# Side-chain replacements in a minibinder against Schistosoma japonicum cathepsin L

The surface covered by the binder was the active-site cleft of cathepsin L, a cysteine protease of Schistosoma japonicum, together with its rims. Glycines and aromatic residues lined the cleft, while the rims carried methionines and acidic side chains. The 74-residue minibinder laid a loop along the cleft and set its third and fourth helices against the edges.

Target sequence: MFPKVFGNSPLWNDDGNELELTNKPVPSKWDWRDHGAVTAVKNQGMCGSCWAFSATGAIEGQLRRKHKKLISLSEQQLVDCSTPYGNYGCEGGYMDHAFNYLESHYIESENDYKYLGYDANCHYRKSKGVVKVKKFVDLPSKDEKTLQKAVYQYGPISVGIVALDSLIMYKSGVFESNDCKYGDINHGVLVVGYGNEHGKDYWLIKNSWGDLWGSKGYFKLRRNKHNMCGVASNASFPLLL

Starting binder sequence: MKYEEVFKGKTIKEVIEELRKLKEEGQDEVKEFFIEFRRKFSGKRPFNFPALPESLEEFIKYLERLEKKGYDFE

Here is the predicted structure of the unmutated complex.
Amino acid sequence: MFPKVFGNSPLWNDDGNELELTNKPVPSKWDWRDHGAVTAVKNQGMCGSCWAFSATGAIEGQLRRKHKKLISLSEQQLVDCSTPYGNYGCEGGYMDHAFNYLESHYIESENDYKYLGYDANCHYRKSKGVVKVKKFVDLPSKDEKTLQKAVYQYGPISVGIVALDSLIMYKSGVFESNDCKYGDINHGVLVVGYGNEHGKDYWLIKNSWGDLWGSKGYFKLRRNKHNMCGVASNASFPLLL
Amino acid sequence: MKYEEVFKGKTIKEVIEELRKLKEEGQDEVKEFFIEFRRKFSGKRPFNFPALPESLEEFIKYLERLEKKGYDFE
């Protein structure tokens, strides 16, 4: 598999990156919600803006890690304003393109740039900005061990998955499906933790379909079983200024 | 109802017309229509998966936006 080609990718190993992953074992279970790094579950509505919710989730986590603040950040700004960076608003986009846009623009809070759930004109105001992205990191594709270390060391991480219709019906437990190998990665979500449930390793994932879907808006995706649903294929996270 | 039949061999425009008729006849279930739509609408667009619609009207309005922008089934 080729690394994701987007500006400065891959930054992880080739650039003498300032990031270091630990050589030491990481905990067998981790949940960033326990550390004040995850906002409430949101609802994208009938707008294909999952990429924006994934991006804001990763930035919100970094905001807590770097600046000790937990502020809900604006998906609508990304929808309206990142089109020049290769996003398509409610018709889709990429978390990395959102991070790239934010290298030169501040992201506003949810309260200052409210979510509409449809495409609107960009009305970004720098004076209302919270934070900028310094750079972003693409993790090695399909490498779930590296993803685990990165989640523990660096916070919630944006990932893409193959979202199946069976995921729409998810209620509880550790989700897995062989049908994912026939699908395309089409949904951006946020890994906020990991663990093991009844002998099955899982990723703990924050979705953006409201808190009545799944397990209070979350689901557990089988971990360490052949990159289930592509979870480690397009993993990335931002570093803030 | 056979949700597949609403979509079989139809454009998004034709599906909208059919769903509008069903809504006028009292249909208010939306989940199975949305699932069937996702099966036929390619996932080849970049990360574009929406939330489950809360009503048939919300789903129809979403399809109308897609159709207006020139999207269709393959």
């Amino acid at each position: 598999m080729f690394p994701k080609v987007f500006g400065n990718s891959p930054l992880w190993n080739d650039d003498g990156n300032e990031l270091e992953l630990t050589n030491k074992p990481v905990p067998s279970k981790w949940d960033w919600r326990d550390h004040g790094a995850v906002t409430a579950v949101k609802n994208q509505g009938m707008c294909g803006s999952c990429w924006a919710f994934s991006a804001t989730g990763a930035i919100e986590g970094q905001l807590r890690r770097k600046h000790k603040k937990l502020i809900s950040l604006s998906e609508q700004q990304l929808v309206d304003c990142s089109t020049p960076y290769g996003n398509y608003g409610c018709e889709g986009g990429y978390m990395d393109h959102a991070f790239n846009y934010l290298e030169s623009h501040y992201i506003e809070s949810e309260n200052d740039y409210k979510y509409l759930g449809y495409d609107a004109n960009c009305h970004y105001r720098k004076s209302k900005g919270v934070v900028k992205v310094k750079k972003f990191v693409d993790l090695p594709s399909k490498d779930e061990k590296t993803l685990q270390k990165a989640v523990y060391q660096y916070g919630p991480i944006s990932v893409g998955i193959v979202a199946l219709d069976s995921l729409i019906m998810y209620k509880s437990g550790v989700f897995e499906s062989n049908d994912c190998k026939y699908g395309d990665i089409n949904h951006g979500v946020l890994v906020v933790g990991y663990g093991n449930e009844h002998g099955k390793d899982y990723w703990l994932i924050k979705n953006s379909w409201g808190d009545l879907w799944g397990s209070k808006g979350y689901f557990k995706l089988r971990r360490n079983k052949h990159n289930m649903c592509g979870v480690a294929s397009n993993a990335s996270f931002p570093l803030l200024l | 109802m056979k949700y597949e039949e609403v979509f079989k061999g139809k454009t998004i425009k034709e599906v909208i017309e059919e769903l509008r008729k069903l809504k006028e006849e009292g249909q208010d279930e939306v989940k199975e229509f949305f699932i069937e739509f996702r099966r036929k609408f390619s996932g080849k667009r970049p990360f574009n998966f929406p939330a489950l619609p809360e009503s048939l009207e919300e789903f129809i309005k979403y399809l109308e936006r897609l159709e207006k922008k020139g999207y269709d089934f393959e």

All structures and binding effects described here, however plausible, were computed and not measured. Each mutant was made from the current lead, meaning the best design up to that point, and was compared with it.

## 1. Pro50 to Gly

In the binder's loop, Pro50 lay against target Met46, and its backbone was hydrogen-bonded to target Trp209. The predicted consequence of replacing it with Gly was weakened binding. Glycine only grazed these residues, and binder Arg65 lost its hydrogen bond to the Met46 backbone. Removing the ring probably cost both packing and rigidity.

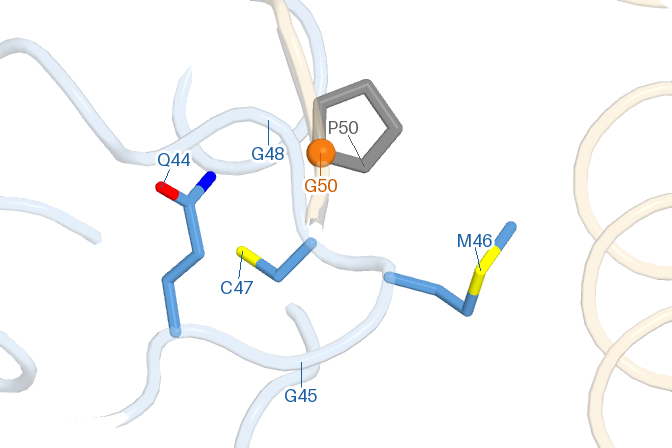
Pro50 to Gly beside target Gln44 to Gly48, with the old side chain gray, the new one orange and target residues blue. In every panel, a dashed line is a polar contact in that particular model; a bond that most other predictions lack is treated as absent in the text.

## 2. Pro50 to Tyr

The same proline, resting on target Met46, was replaced with Tyr. This mutant was predicted to bind far less strongly than the current lead. It could not be placed reliably on the target, so its contacts were unknown; the site may favor proline's compact, constrained shape.

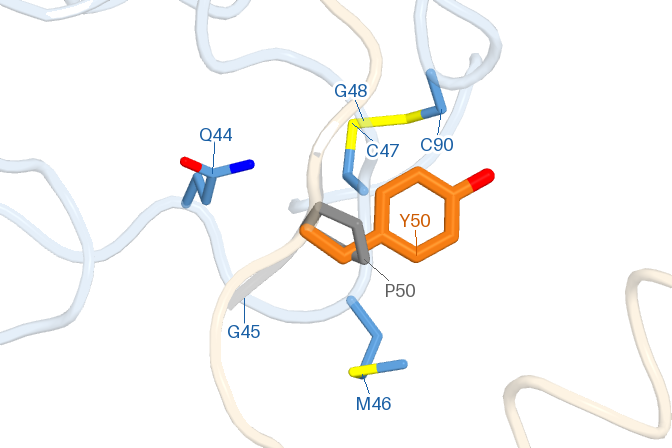
Pro50 to Tyr near target Gln44 to Gly48 and Cys90.

## 3. Leu52 to Pro

Leu52, further along the loop, touched target Ile168. With Pro here, affinity was estimated to be higher, and the mutant became the current lead. Proline kept the Ile168 contact and also reached target Trp209, although the hydrogen bond from binder Pro50 to that residue disappeared. Wider nonpolar contact and a stiffer loop may have outweighed the loss.

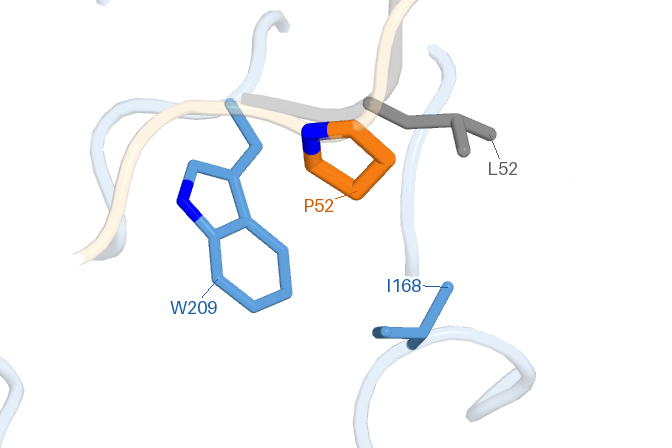
Leu52 to Pro with target Ile168 and Trp209.

## 4. Phe49 to Leu, Glu58 to Arg and Arg65 to Glu

The loop residue Phe49 lay among target Ala163, Ile168, Asn186, His187 and Trp209. In the fourth helix, Glu58 touched target Met46 and Arg65 hydrogen-bonded to its backbone. In terms of predicted binding, the three replacements were a large step backward.

Leu49 retained only a backbone hydrogen bond to target Gln44, Arg58 scarcely reached Met46, and Glu65 made no lasting contact. A new salt bridge from binder Arg38 to target Asp165 did not compensate. Losing the aromatic ring was a plausible cause, but its effect was not isolated.

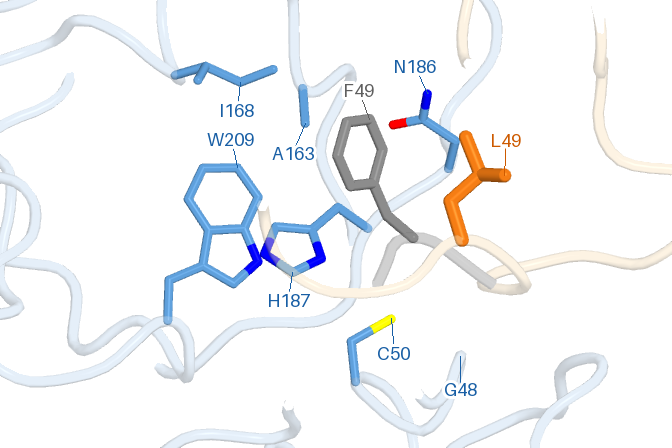
Phe49 to Leu among target Ala163, Ile168, Asn186, His187 and Trp209.

## 5. Tyr62 to Lys

Tyr62, in the fourth helix, rested against target Met46. Replacing it with Lys weakened predicted binding. Lysine still lay along Met46, hydrogen-bonded to its backbone and formed a salt bridge with target Glu91, while binder Arg65 gave up its own bond to Met46 and met target Tyr118. These apparently favorable contacts did not explain the decline.

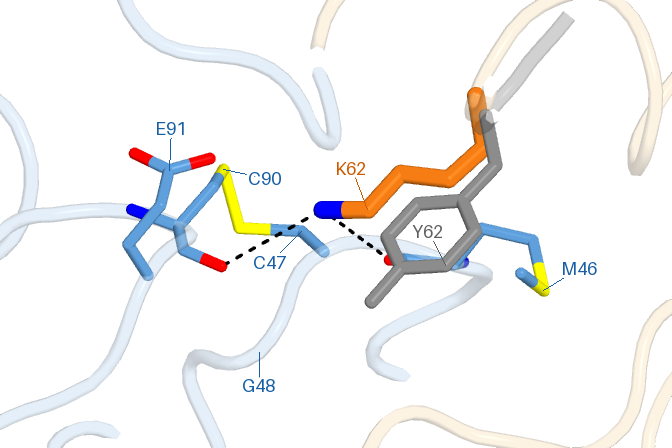
Tyr62 to Lys with target Met46, Cys90 and Glu91.

## 6. Arg65 to Asn

Arg65, hydrogen-bonded to the backbone of target Met46 in the current lead, was replaced with Asn. The mutant was expected to bind less strongly. Asparagine held no persistent contact, probably because it was too short to reach the target from this helix.

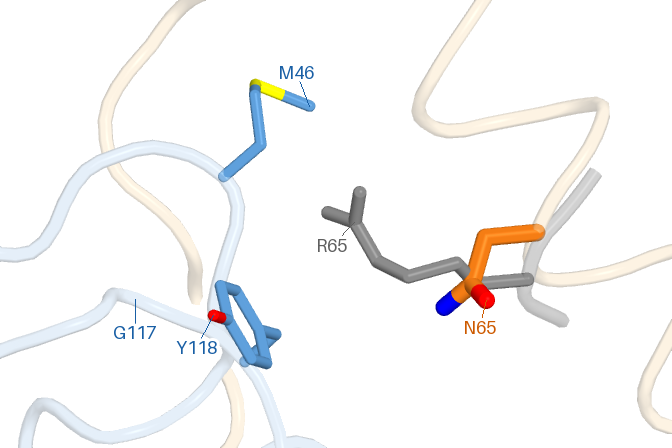
Arg65 to Asn near target Met46, Gly117 and Tyr118.

## 7. Arg39 to Leu

Arg39, in the third helix, formed a salt bridge with target Asp165. The estimated affinity of the Leu mutant was far lower than that of the current lead. Leucine hardly met the aspartate and could not complement its charge, suggesting that the ion pair helped anchor this helix.

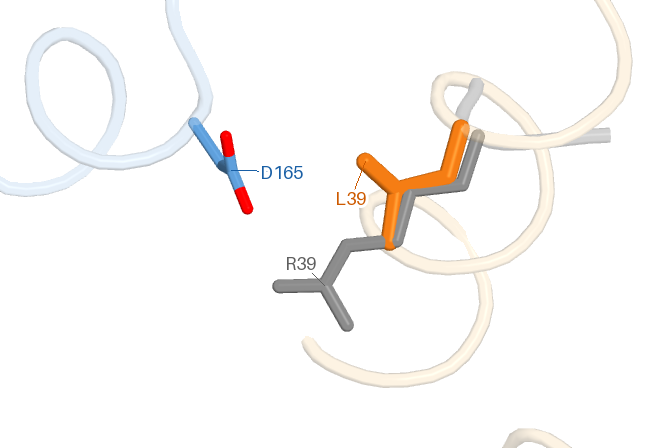
Arg39 to Leu opposite target Asp165.

## 8. Ala51 to Val

The loop residue Ala51 sat against target Gly45 and Trp209, with a backbone hydrogen bond to Gly45. For modelled binding, Val was a major setback. It kept these contacts and added target Gln44, so no lost interaction accounted for the result. Its branched side chain may have crowded the site or strained the loop.

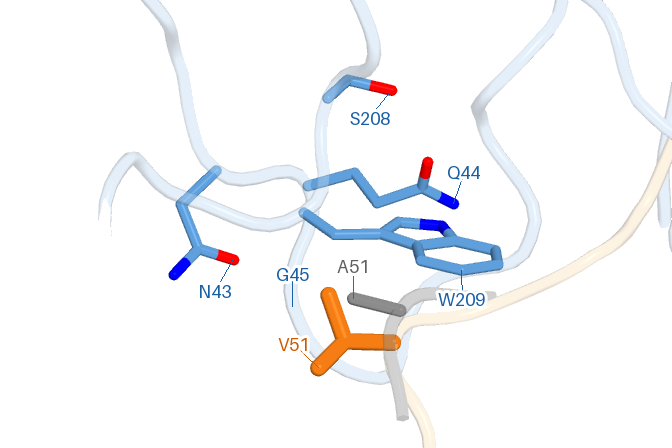
Ala51 to Val with target Gln44, Gly45 and Trp209.

## 9. Glu54 to Lys, Phe59 to Leu and Tyr62 to Lys

Glu54 in the loop only brushed target Asn43. In the fourth helix, Phe59 brushed target Met46, while Tyr62 rested against it. Together, the replacements strengthened predicted binding, and all three were carried into the current lead.

Lys54 and Leu59 remained marginal to the interface. Lys62 again engaged Met46 and target Glu91, binder Arg65 again shifted to target Tyr118, and binder Phe37 now reached Met46. Because Lys62 alone had been unfavorable, the gain apparently required one or both accompanying replacements, perhaps through altered helix packing.

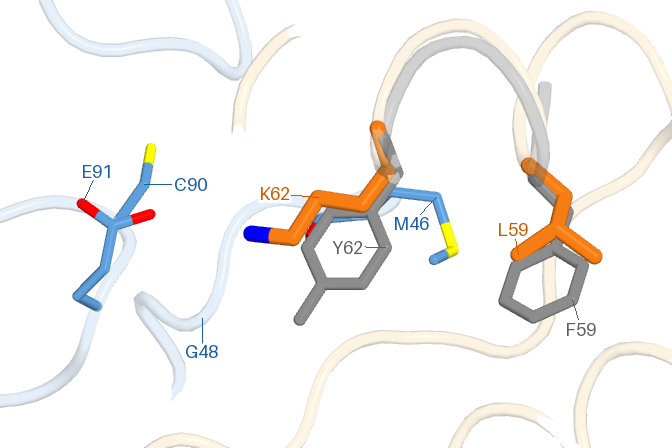
Tyr62 to Lys and Phe59 to Leu near target Met46 and Glu91.

## 10. Arg65 to Trp

Arg65, now lying against target Tyr118, was replaced with Trp. Binding was computed to be weaker than in the current lead. Tryptophan merely skimmed target Glu91, and salt bridges were lost from binder Lys62 to Glu91 and from binder Lys69 to Glu91 and target Asp119. As with asparagine, a neutral side chain lacking arginine's flexible reach seemed poorly suited to this acidic rim.

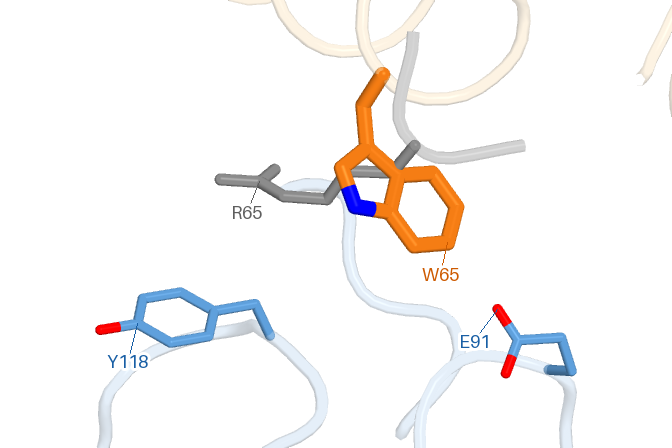
Arg65 to Trp with target Glu91 and Tyr118.

## 11. Ala51 to Ile, Lys62 to Ile and Arg65 to Leu

Ala51 adjoined target Gly45 and Trp209, Lys62 engaged target Met46 and Glu91, and Arg65 touched target Tyr118. With all three replaced, estimated affinity fell sharply. No dependable binding arrangement emerged. Crowding at position 51, as suspected for valine, and the removal of positive charges could each have contributed.

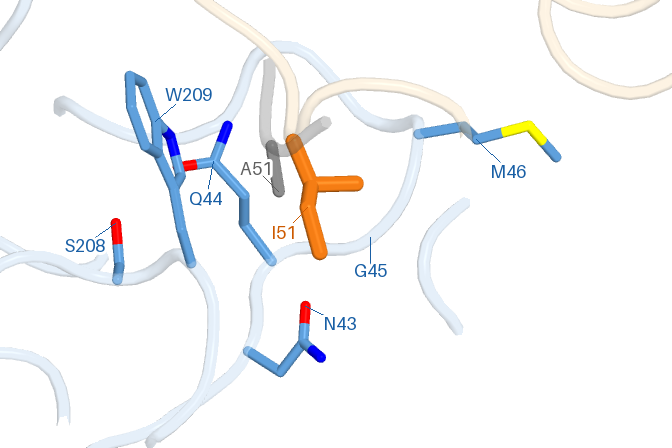
Ala51 to Ile near target Gln44, Gly45 and Trp209.

## 12. Phe37 to Tyr, Pro53 to Gly and Glu58 to Lys

Phe37 in the third helix and Pro53 in the loop both lay against target Met46, which Glu58 now hardly reached. In predicted binding, this combination was a long step backward. The binder's placement was uncertain, and no single replacement could be blamed. An added hydroxyl or a looser loop may have disturbed the nonpolar enclosure of Met46.

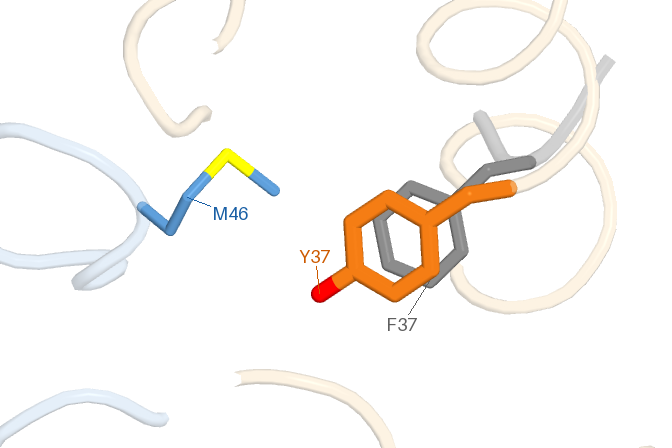
Phe37 to Tyr beside target Met46.

## 13. Lys31 to Leu

Lys31, in the third helix, touched target Met169 and lay near the similarly charged target Lys171. The modelled consequence of introducing Leu was strengthened binding, and this mutant became the current lead. Leucine preserved the methionine contact without the charge, probably relieving repulsion while better matching a nonpolar patch.

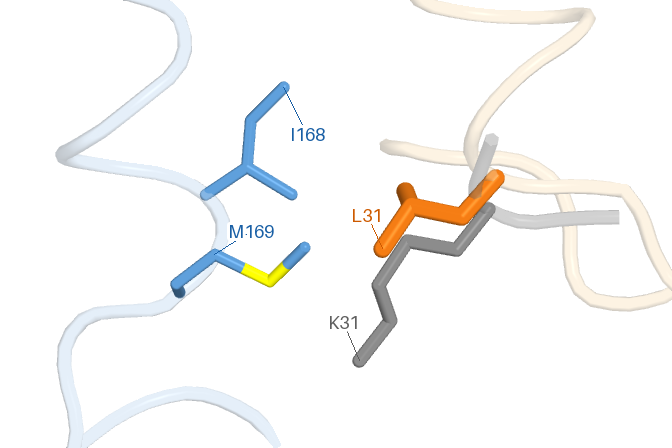
Lys31 to Leu with target Ile168 and Met169.

## 14. Phe34 to Gln

Phe34, in the same helix, spanned target Met46 and Ile168. The Gln mutant was predicted to bind much less strongly than the current lead. Glutamine left Ile168 and only grazed Met46, and binder Phe37 also lost Met46. Although the loop gained contacts elsewhere, a large nonpolar ring seemed necessary to bridge these two residues.

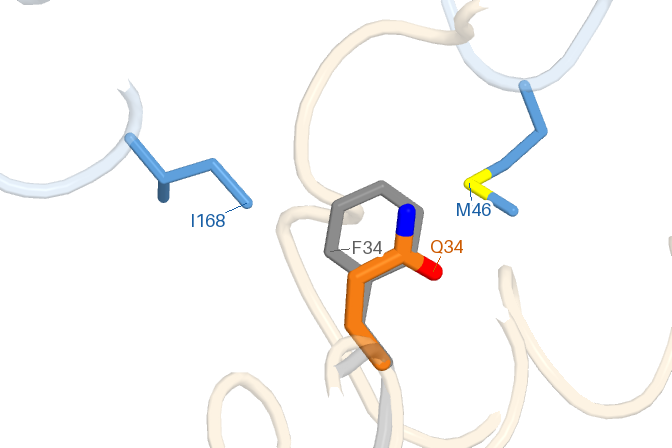
Phe34 to Gln with target Met46 and Ile168.

## 15. Phe34 to Leu, Ile35 to Val and Lys69 to Glu

Phe34 bridged target Met46 and Ile168, and its neighbor Ile35 touched target Asp165. Lys69, in the fourth helix, formed salt bridges with target Glu91 and Asp119. The triple mutant's affinity was estimated to be far lower.

Leu34 reached only Met46, Val35 kept its contact, and Glu69 placed a negative charge beside the acidic pair. Repulsion and reduced packing were both plausible causes, but they could not be separated.

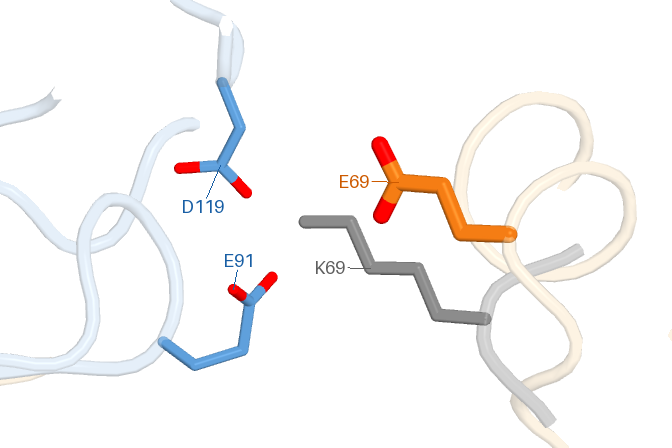
Lys69 to Glu opposite target Glu91 and Asp119.

## 16. Leu66 to Phe

Leu66, in the fourth helix, lay against target Glu91. In terms of expected binding, Phe was a step backward. The ring made little contact with Glu91, and binder Lys62 lost its salt bridge to that residue, suggesting that the added bulk disturbed the local geometry.

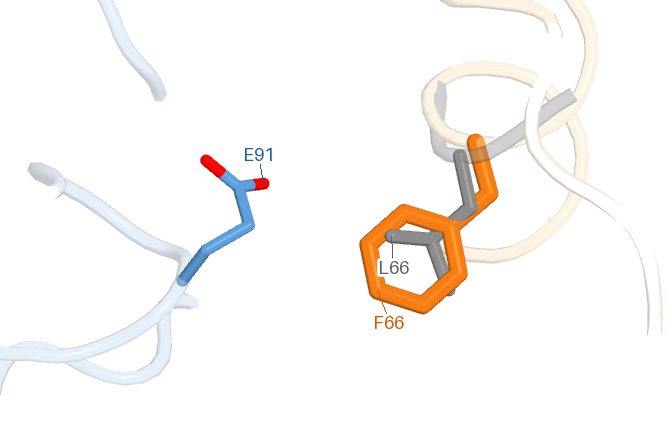
Leu66 to Phe beside target Glu91.

## The final design and the preferences of the target

The best design was mutant 13, which combined Lys31 to Leu, Leu52 to Pro, Glu54 to Lys, Phe59 to Leu and Tyr62 to Lys. It was predicted to bind far better than the starting design, and its interface was modelled with confidence.

Final binder sequence: MKYEEVFKGKTIKEVIEELRKLKEEGQDEVLEFFIEFRRKFSGKRPFNFPAPPKSLEELIKKLERLEKKGYDFE

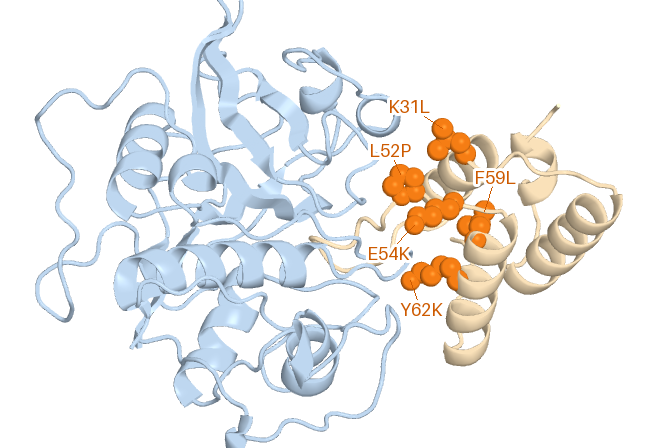
The final complex, with the target pale blue, the binder pale orange and side chains that differ from the start as orange spheres.

Within the cleft, the predictions favored a constrained loop with backbone hydrogen bonds to target Gly45, Gly93 and Asn186. Binder Phe47, never varied, sat among target Trp51, Tyr94 and Met95, while binder Phe49, replaced only in combination, lay against target His187 and Trp209. Proline was preferred at binder positions 50 and 52, and a small alanine at 51.

On the rims, the predictions favored nonpolar contact with nonpolar residues: binder Phe34 across target Met46 and Ile168, and binder Leu31 against target Met169. Acidic patches suited long, positive side chains, with binder Arg39 facing target Asp165 and binder Lys62, Arg65 and Lys69 around target Glu91 and Asp119, although Lys62 was favored only alongside Lys54 and Leu59. The models argued against added bulk at binder positions 50, 51 and 66, a polar residue at 34, neutral residues at 39 and 65, and like charges facing each other across the interface.